Side-chain variants of a minibinder against cysteine dioxygenase

The starting design was a 63-residue minibinder that laid its β-strands across a mostly helical patch of cysteine dioxygenase, with one loop reaching over to a strand of the enzyme. Nothing here was measured: both the structures and the effects on binding came from computational prediction.

Target sequence: METLRLFEQSRHPSGLIYWLSCMARLNQKLGLEQIRTFLENAPLNQEELLPYWKFSGSHYHRNLIYGNEHFELLLFCWHRQQSSSIHKHHGSHCGVMVIQGTASEERFTATAHGQLISTETRDFKAGSILLNQARDIHKMSNQQPEDLVTLHLYSPPMRRMDCYNLERETPHYAPQRIQPSMAH

Starting binder sequence: MDLELVSKKEFPFKDGKLTVYTFREEEVDDDGRRYLTYAKFYVYRDKDGNIPIQAKEKKVYLN

This is the structural model for those sequences.
């Protein structure tokens, strides 16, 4: 099998459900180092992700796996040439693990005049983990011919993100997938 | 953290299957009282799409 496995737990009937249980039982927002540690030690296998492995032809697809008041876990599926906006995560820390394919990340800084300058572009292969603080401005894309699949852990859950246009001096909000009602 | 899986039950549901995982952990509250937390995770699979995993908790205090 060519799929990435980070670590398989020998004592549990489902790596995904147990791993989610551990995060949920912390009952708190996750710091960036906690996000890194959870992703590095995720005992996931690809069969458990298959129900969320869904693409859209027009735009990368966000597939919610689990969310509570403290964090959310999503699988993003990207056909070739699909790309996010240039954005930052409004108040949320973000960890991304590349499950399949190659992710391209472009990072930006804003000048004193509000213009965005590209500062770094890197490619990340399956198994790589990308971490972003709430203030980091970046754009993710699939620049390769094969499909890209990425696992995203946000804490707190993304309610909105600040989106940027290269020709604009100020961000505008783009709502993320917001669930209209949540039973407690 | 040391969660114990205490049950895994499967039910037919709509056009698919609902699996309910129940985990248990002993904890201590701010007043020093011991209790068990039962955390249930609901996993549904259907033929048309996925539904996000849902979770609920219940506390049972120990005397």
């Amino acid at each position: 099998m060519e799929t990435l496995r980070l670590f398989e737990q020998s004592r549990h009937p489902s790596g995904l459900i147990y791993w989610l249980s551990c995060m949920a039982r912390l009952n708190q927002k996750l710091g960036l180092e906690q996000i890194r540690t959870f992703l590095e030690n995720a005992p996931l296998n690809q069969e458990e992700l298959l129900p969320y492995w869904k693409f859209s032809g027009s735009h990368y697809h966000r597939n919610l796996i689990y969310g509570n008041e403290h964090f959310e876990l999503l699988l993003f599926c990207w056909h070739r040439q699909q790309s996010s906006s240039i954005h930052k995560h409004h108040g949320s820390h973000c960890g991304v693990m590349v499950i399949q394919g190659t992710a391209s990340e472009e990072r930006f800084t804003a000048t004193a005049h509000g213009q965005l300058i590209s500062t770094e572009t890197r490619d990340f292969k399956a198994g790589s983990i990308l971490l972003n603080q709430a203030r980091d401005i970046h754009k993710m894309s699939n620049q390769q011919p094969e499909d890209l699949v990425t696992l995203h852990l946000y804490s707190p859950p993304m309610r909105r993100m600040d989106c940027y246009n290269l020709e604009r001096e100020t961000p505008h909000y783009a709502p993320q997938r917001i669930q209209p009602s949540m039973a407690h | 953290m040391d969660l114990e899986l205490v049950s895994k039950k499967e039910f037919p549901f709509k056009d698919g299957k609902l699996t309910v995982y129940t985990f248990r952990e002993e904890e201590v509250d701010d007043d020093g009282r011991r209790y068990l937390t039962y955390a249930k995770f609901y996993v549904y699979r259907d033929k048309d799409g996925n539904i996000p995993i849902q979770a609920k908790e219940k506390k049972v205090y120990l005397n």

In the middle of the interface, binder Phe23 and Phe41 together covered target Ile17, Tyr18, Leu20 and Ser21. To one side, binder Ile53 rested against target Tyr66 and made a main-chain hydrogen bond with target Ile65. To the other, target Arg25 formed salt bridges with binder Glu25, Glu27 and Glu57.

The first mutant, Ile53→Phe in the binder's loop, ranked far below the starting design for predicted binding. Isoleucine had combined packing on target Tyr66 with the backbone link to Ile65, whereas the mutant could not be placed on the target reliably. A rigid ring may have been too bulky here, though there were no trustworthy new contacts to check that against.

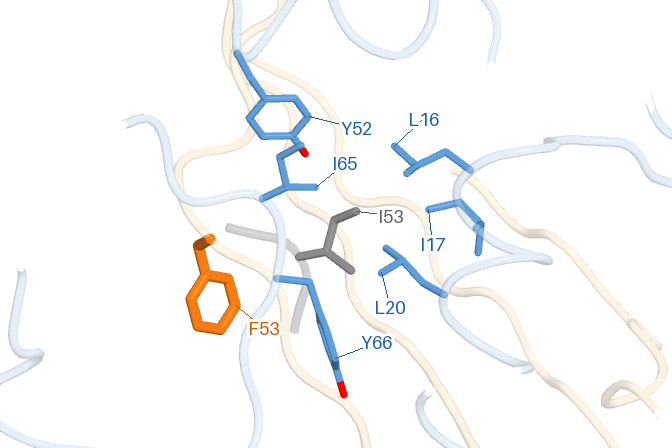
Ile53→Phe laid onto the earlier design's pose, with the old side chain gray, the new one orange and target residues, including Ile17, Ile65 and Tyr66, blue. These views use one predicted model apiece and draw its polar contacts as dashes; some don't hold up in repeat predictions, and the text doesn't count them.

With Ile53→Gln swapped in, the design was modelled as a much weaker binder than the start. Again no dependable pose emerged. Glutamine is flexible, but its amide wants hydrogen-bond partners, and it was probably a poor substitute for hydrocarbon against target Tyr66.

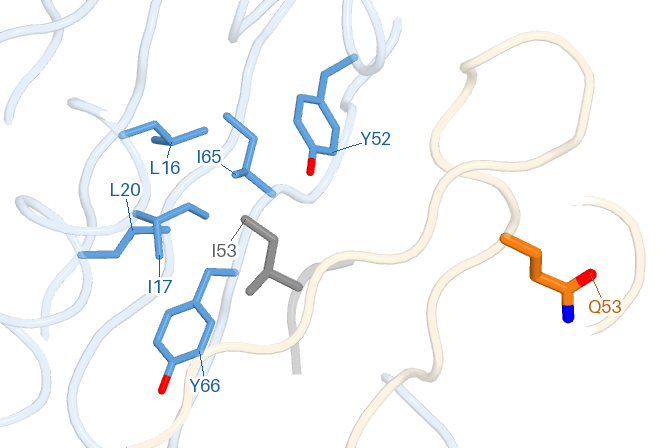
Ile53→Gln superimposed on the earlier pose, with target residues including Leu16, Ile17, Leu20 and Tyr66.

Ile53→Tyr was predicted to make binding far weaker. The position of the binder was uncertain, so nothing could be said about what replaced the isoleucine's contacts. As with phenylalanine, a large flat side chain presumably did not fit where a compact, branched one had.

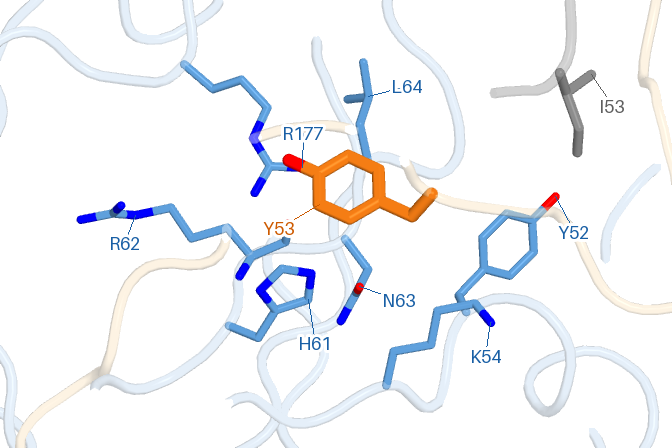
Ile53→Tyr laid onto the earlier pose, near target Tyr52, Lys54, Asn63 and Leu64.

For Ile51→Val, in the same loop, the computed consequence was little or no difference in binding. Both side chains only grazed target Tyr52, so removing a carbon probably had little to disturb. Binder Leu5 also lost its contact with target Pro13, and the starting design remained the best so far.

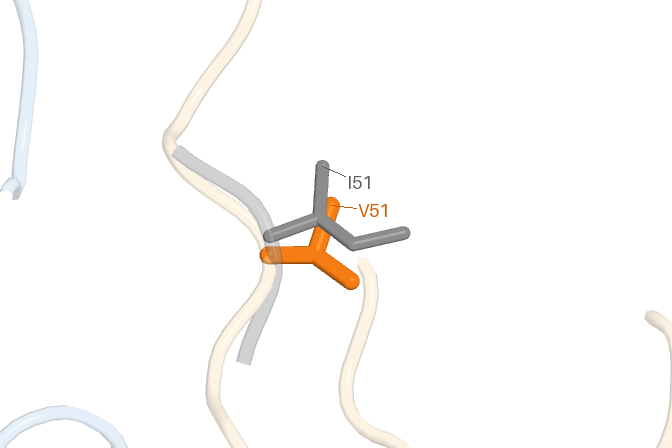
Ile51→Val, with no target residue close enough to be drawn.

Thr37→Arg, on the binder's third strand, likely enhanced binding, according to the model. Threonine had packed against target Arg25, and arginine kept that packing while bringing a like charge close. Binder Glu57 lost its salt bridge to Arg25, and binder Met1 its contact with target Leu26. Arginines can stack despite their charge, but these contacts did not really explain the gain. The mutation was carried forward.

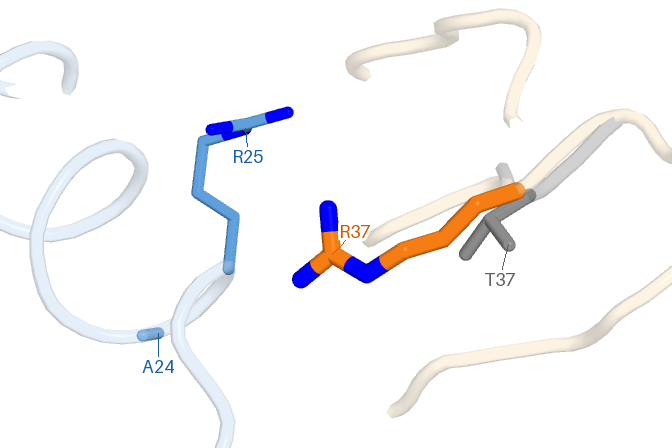
Thr37→Arg beside target Ala24 and Arg25.

Set against the best design so far, now carrying Arg37, Ile53→Met ranked far lower for predicted binding. In this background the isoleucine touched target Ile17 as well as Tyr66, while the mutant gave no reliable complex. Since methionine is also nonpolar, the result suggested that shape mattered here as well as hydrophobicity.

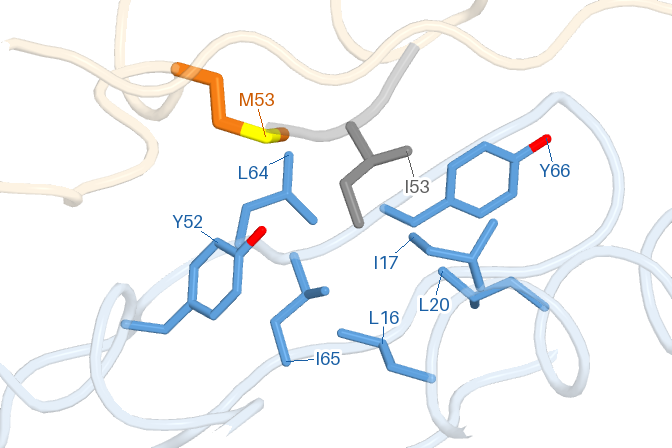
Ile53→Met overlaid on the earlier pose, among target Ile17, Leu64, Ile65 and Tyr66.

Putting Glu27→Arg into the second strand gave a much stronger binder in the prediction. The glutamate, salt-bridged at the start, by now hardly reached target Arg25. The new arginine hydrogen-bonded to that residue's backbone, and although this put like charges near each other, binder Arg37 no longer held its own charge close to Arg25. The backbone bond plausibly outweighed any repulsion, and Arg27 was kept alongside Arg37.

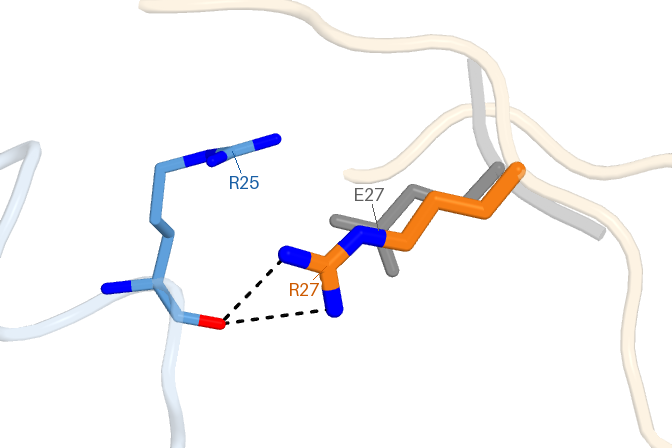
Glu27→Arg next to target Arg25.

Arg27→Lys was expected to leave binding about the same. Lysine preserved the hydrogen bond to the backbone of target Arg25 without the close approach of like charges, and binder Glu25 gained packing on that same residue. The useful feature therefore seemed to be a long hydrogen-bond donor, which both basic residues offer and glutamate does not. Arg27 stayed.

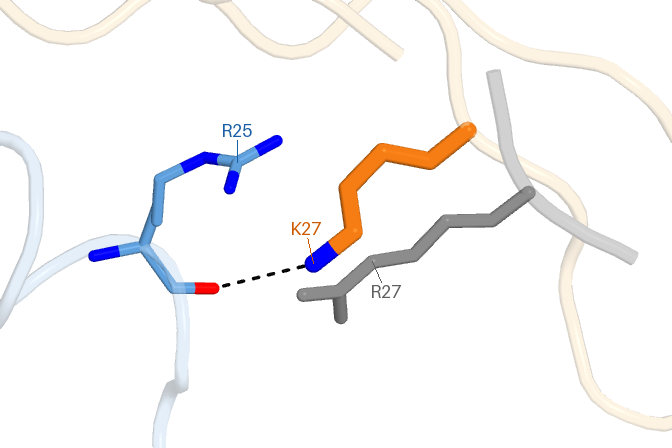
Arg27→Lys next to target Arg25.

The modelled consequence of Phe23→Arg, on the second strand, was a large loss of binding. The phenyl ring had lain over target Ile17, Tyr18 and Ser21, and with arginine there was no convincing docked arrangement. The likely cost was placing a charge on a largely nonpolar helix face.

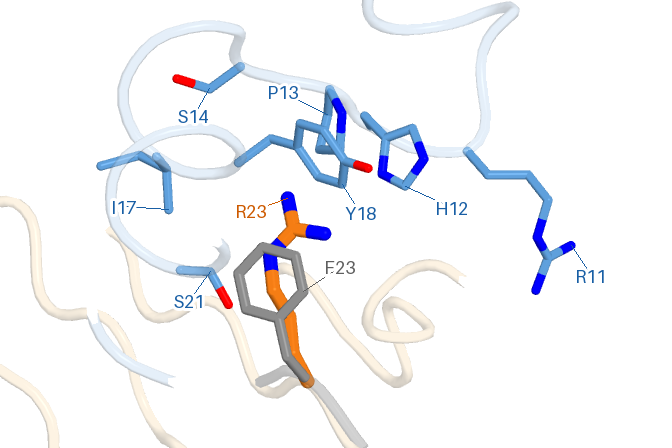
Phe23→Arg laid onto the earlier pose, facing target Pro13, Ile17, Tyr18 and Ser21.

Going by the model, Leu5→Phe on the first strand likely improved binding. Leucine had touched only target Pro13, whereas phenylalanine reached His12 as well, and binder Phe23 also picked up Pro13. Aromatic rings pack well against proline and histidine, so better coverage of this edge of the site was a reasonable explanation. Phe5 joined Arg27 and Arg37 in the best design so far.

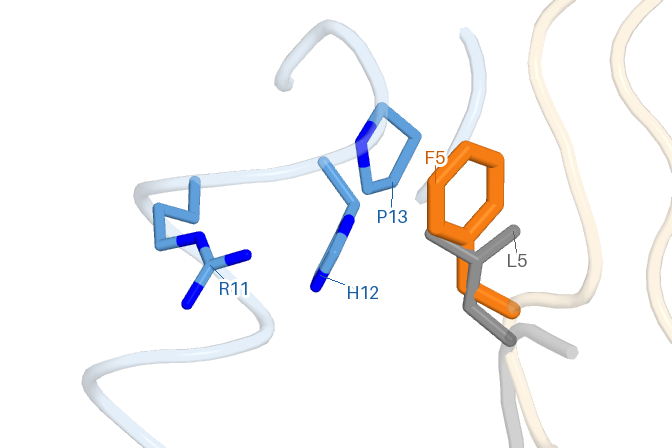
Leu5→Phe with target Arg11, His12 and Pro13.

Compared with that design, a repeat of Ile51→Val ranked about equally for predicted binding. In place of the isoleucine's glancing contact with target Tyr52, valine met target Met182, and binder Tyr21 gained a contact with target Ser14. These peripheral contacts apparently added little, and the mutation was not kept.

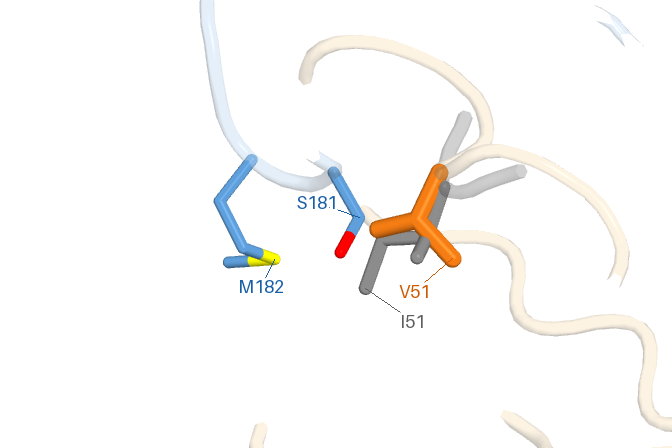
Ile51→Val with target Ser181 and Met182.

With Glu25→Val on the second strand, the design ended up a far weaker binder by prediction. Glutamate had formed a salt bridge with target Arg25, which valine cannot do, and the mutant had no well-defined pose. With binder Arg27 and Arg37 also gathered around Arg25, this negative charge may have been what made the cluster tolerable.

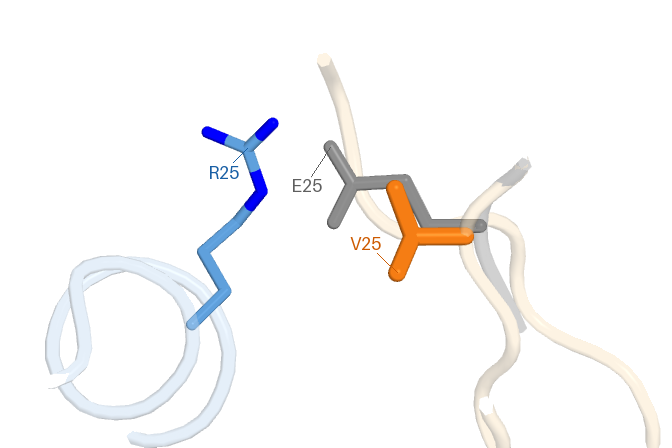
Glu25→Val superimposed on the earlier pose, beside target Arg25.

Phe23→Leu was predicted to make essentially no difference to binding. Phenylalanine had spanned target Pro13, Ile17, Tyr18 and Ser21, while leucine retained only Ser21. However, binder Phe5 now reached target Ile17 and Tyr18, and binder Leu3 exchanged target Arg25 for Tyr18, so the neighbors seemed to compensate for the smaller side chain. Phe23 was retained.

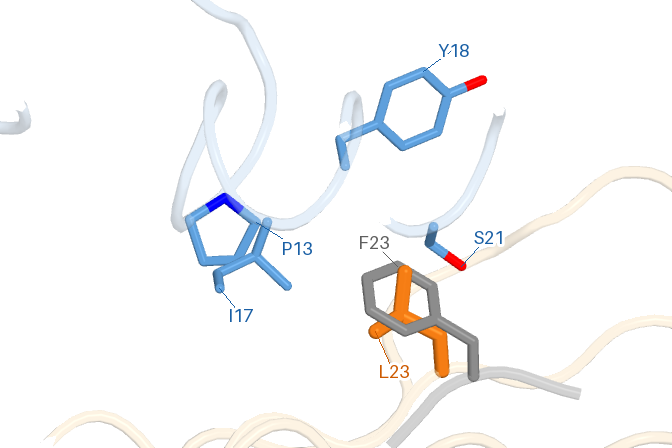
Phe23→Leu facing target Pro13, Ile17, Tyr18 and Ser21.

Ile53→Met, tried again with Phe5 and Arg27 present, brought a large computed loss of binding. This time there was a pose to inspect. Methionine kept the isoleucine's contacts with target Leu16, Ile17 and Tyr66 and the backbone bond to Ile65, and added Leu20 and Tyr52. Elsewhere, binder Leu3 and Tyr21 gained target Tyr18 and Ser14, respectively, while binder Phe23 lost target Pro13 and binder Val43 lost target Ile17. The contacts alone did not account for so large a drop, but the longer, more flexible chain may have been costly to order or may have shifted the sheet.

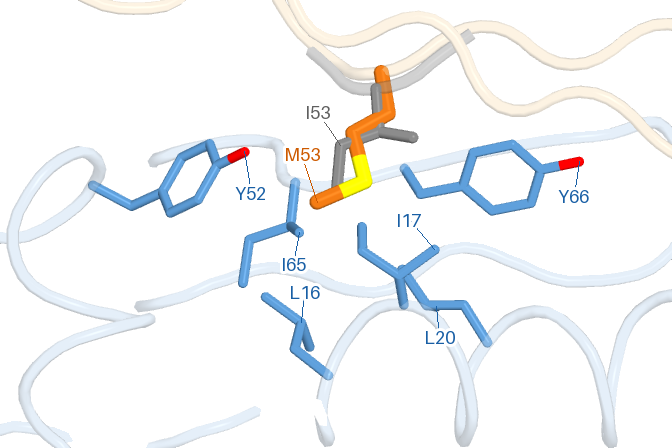
Ile53→Met among target Leu16, Ile17, Leu20, Tyr52, Ile65 and Tyr66.

By the model's account, Phe23→Trp likely diminished binding severely. The indole kept target Pro13, Ile17 and Tyr18, but gave up Ser21 and reached His12, which binder Phe5 lost. New contacts from binder Leu3 to target Tyr18 and from binder Tyr21 to target Ser14 evidently did not make up the difference. Given that leucine was tolerated, tryptophan was probably too large to share this surface with Phe5.

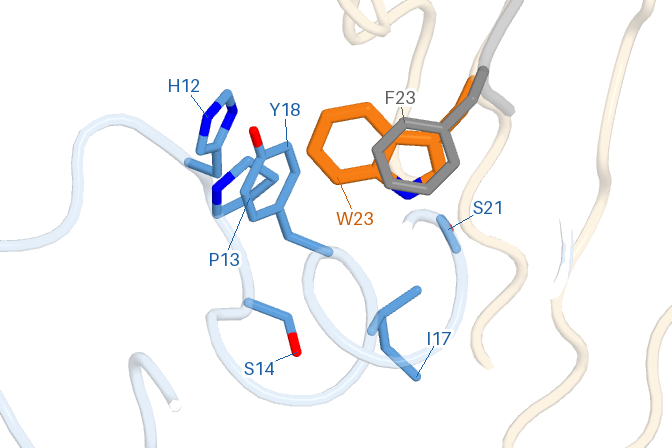
Phe23→Trp facing target His12, Pro13, Ile17, Tyr18 and Ser21.

The best design overall carried Leu5→Phe + Glu27→Arg + Thr37→Arg. It ranked far above the start for predicted binding, and its interface was modelled with confidence.

Final binder sequence: MDLEFVSKKEFPFKDGKLTVYTFREERVDDDGRRYLRYAKFYVYRDKDGNIPIQAKEKKVYLN

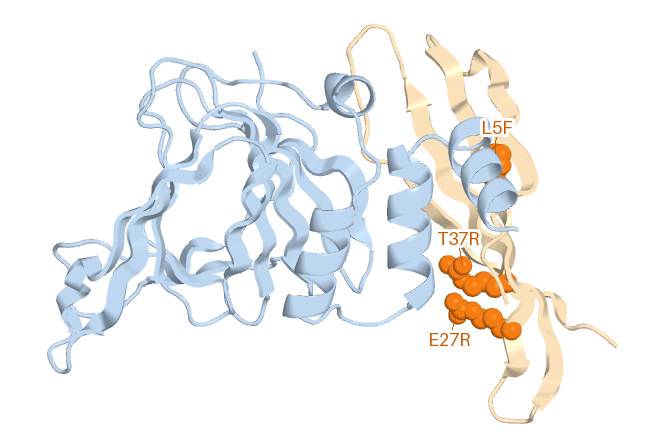
The whole final complex, with the target pale blue, the binder pale orange and the side chains of Leu5→Phe + Glu27→Arg + Thr37→Arg as orange spheres.

Taken together, the predictions favored a nonpolar center over the target helix bearing Ile17, Tyr18 and Ser21. Binder position 23 did best with a medium-sized hydrophobic side chain, phenylalanine or leucine, and an aromatic ring at position 5 extended the coverage to target His12 and Pro13. Binder Phe41 also sat in this center, though it was never varied. Beside target Tyr66, the compact, β-branched isoleucine at binder position 53 outranked every replacement tried, whereas position 51 accepted isoleucine and valine alike.

Around target Arg25, the predictions favored a mixed set of binder residues: glutamate at 25 for the salt bridge, arginine or lysine at 27 to reach the backbone, and arginine at 37 packed alongside. They argued against aromatic, polar or long flexible side chains at 53, against arginine or tryptophan at 23, and against trading the acid at 25 for a nonpolar residue such as valine.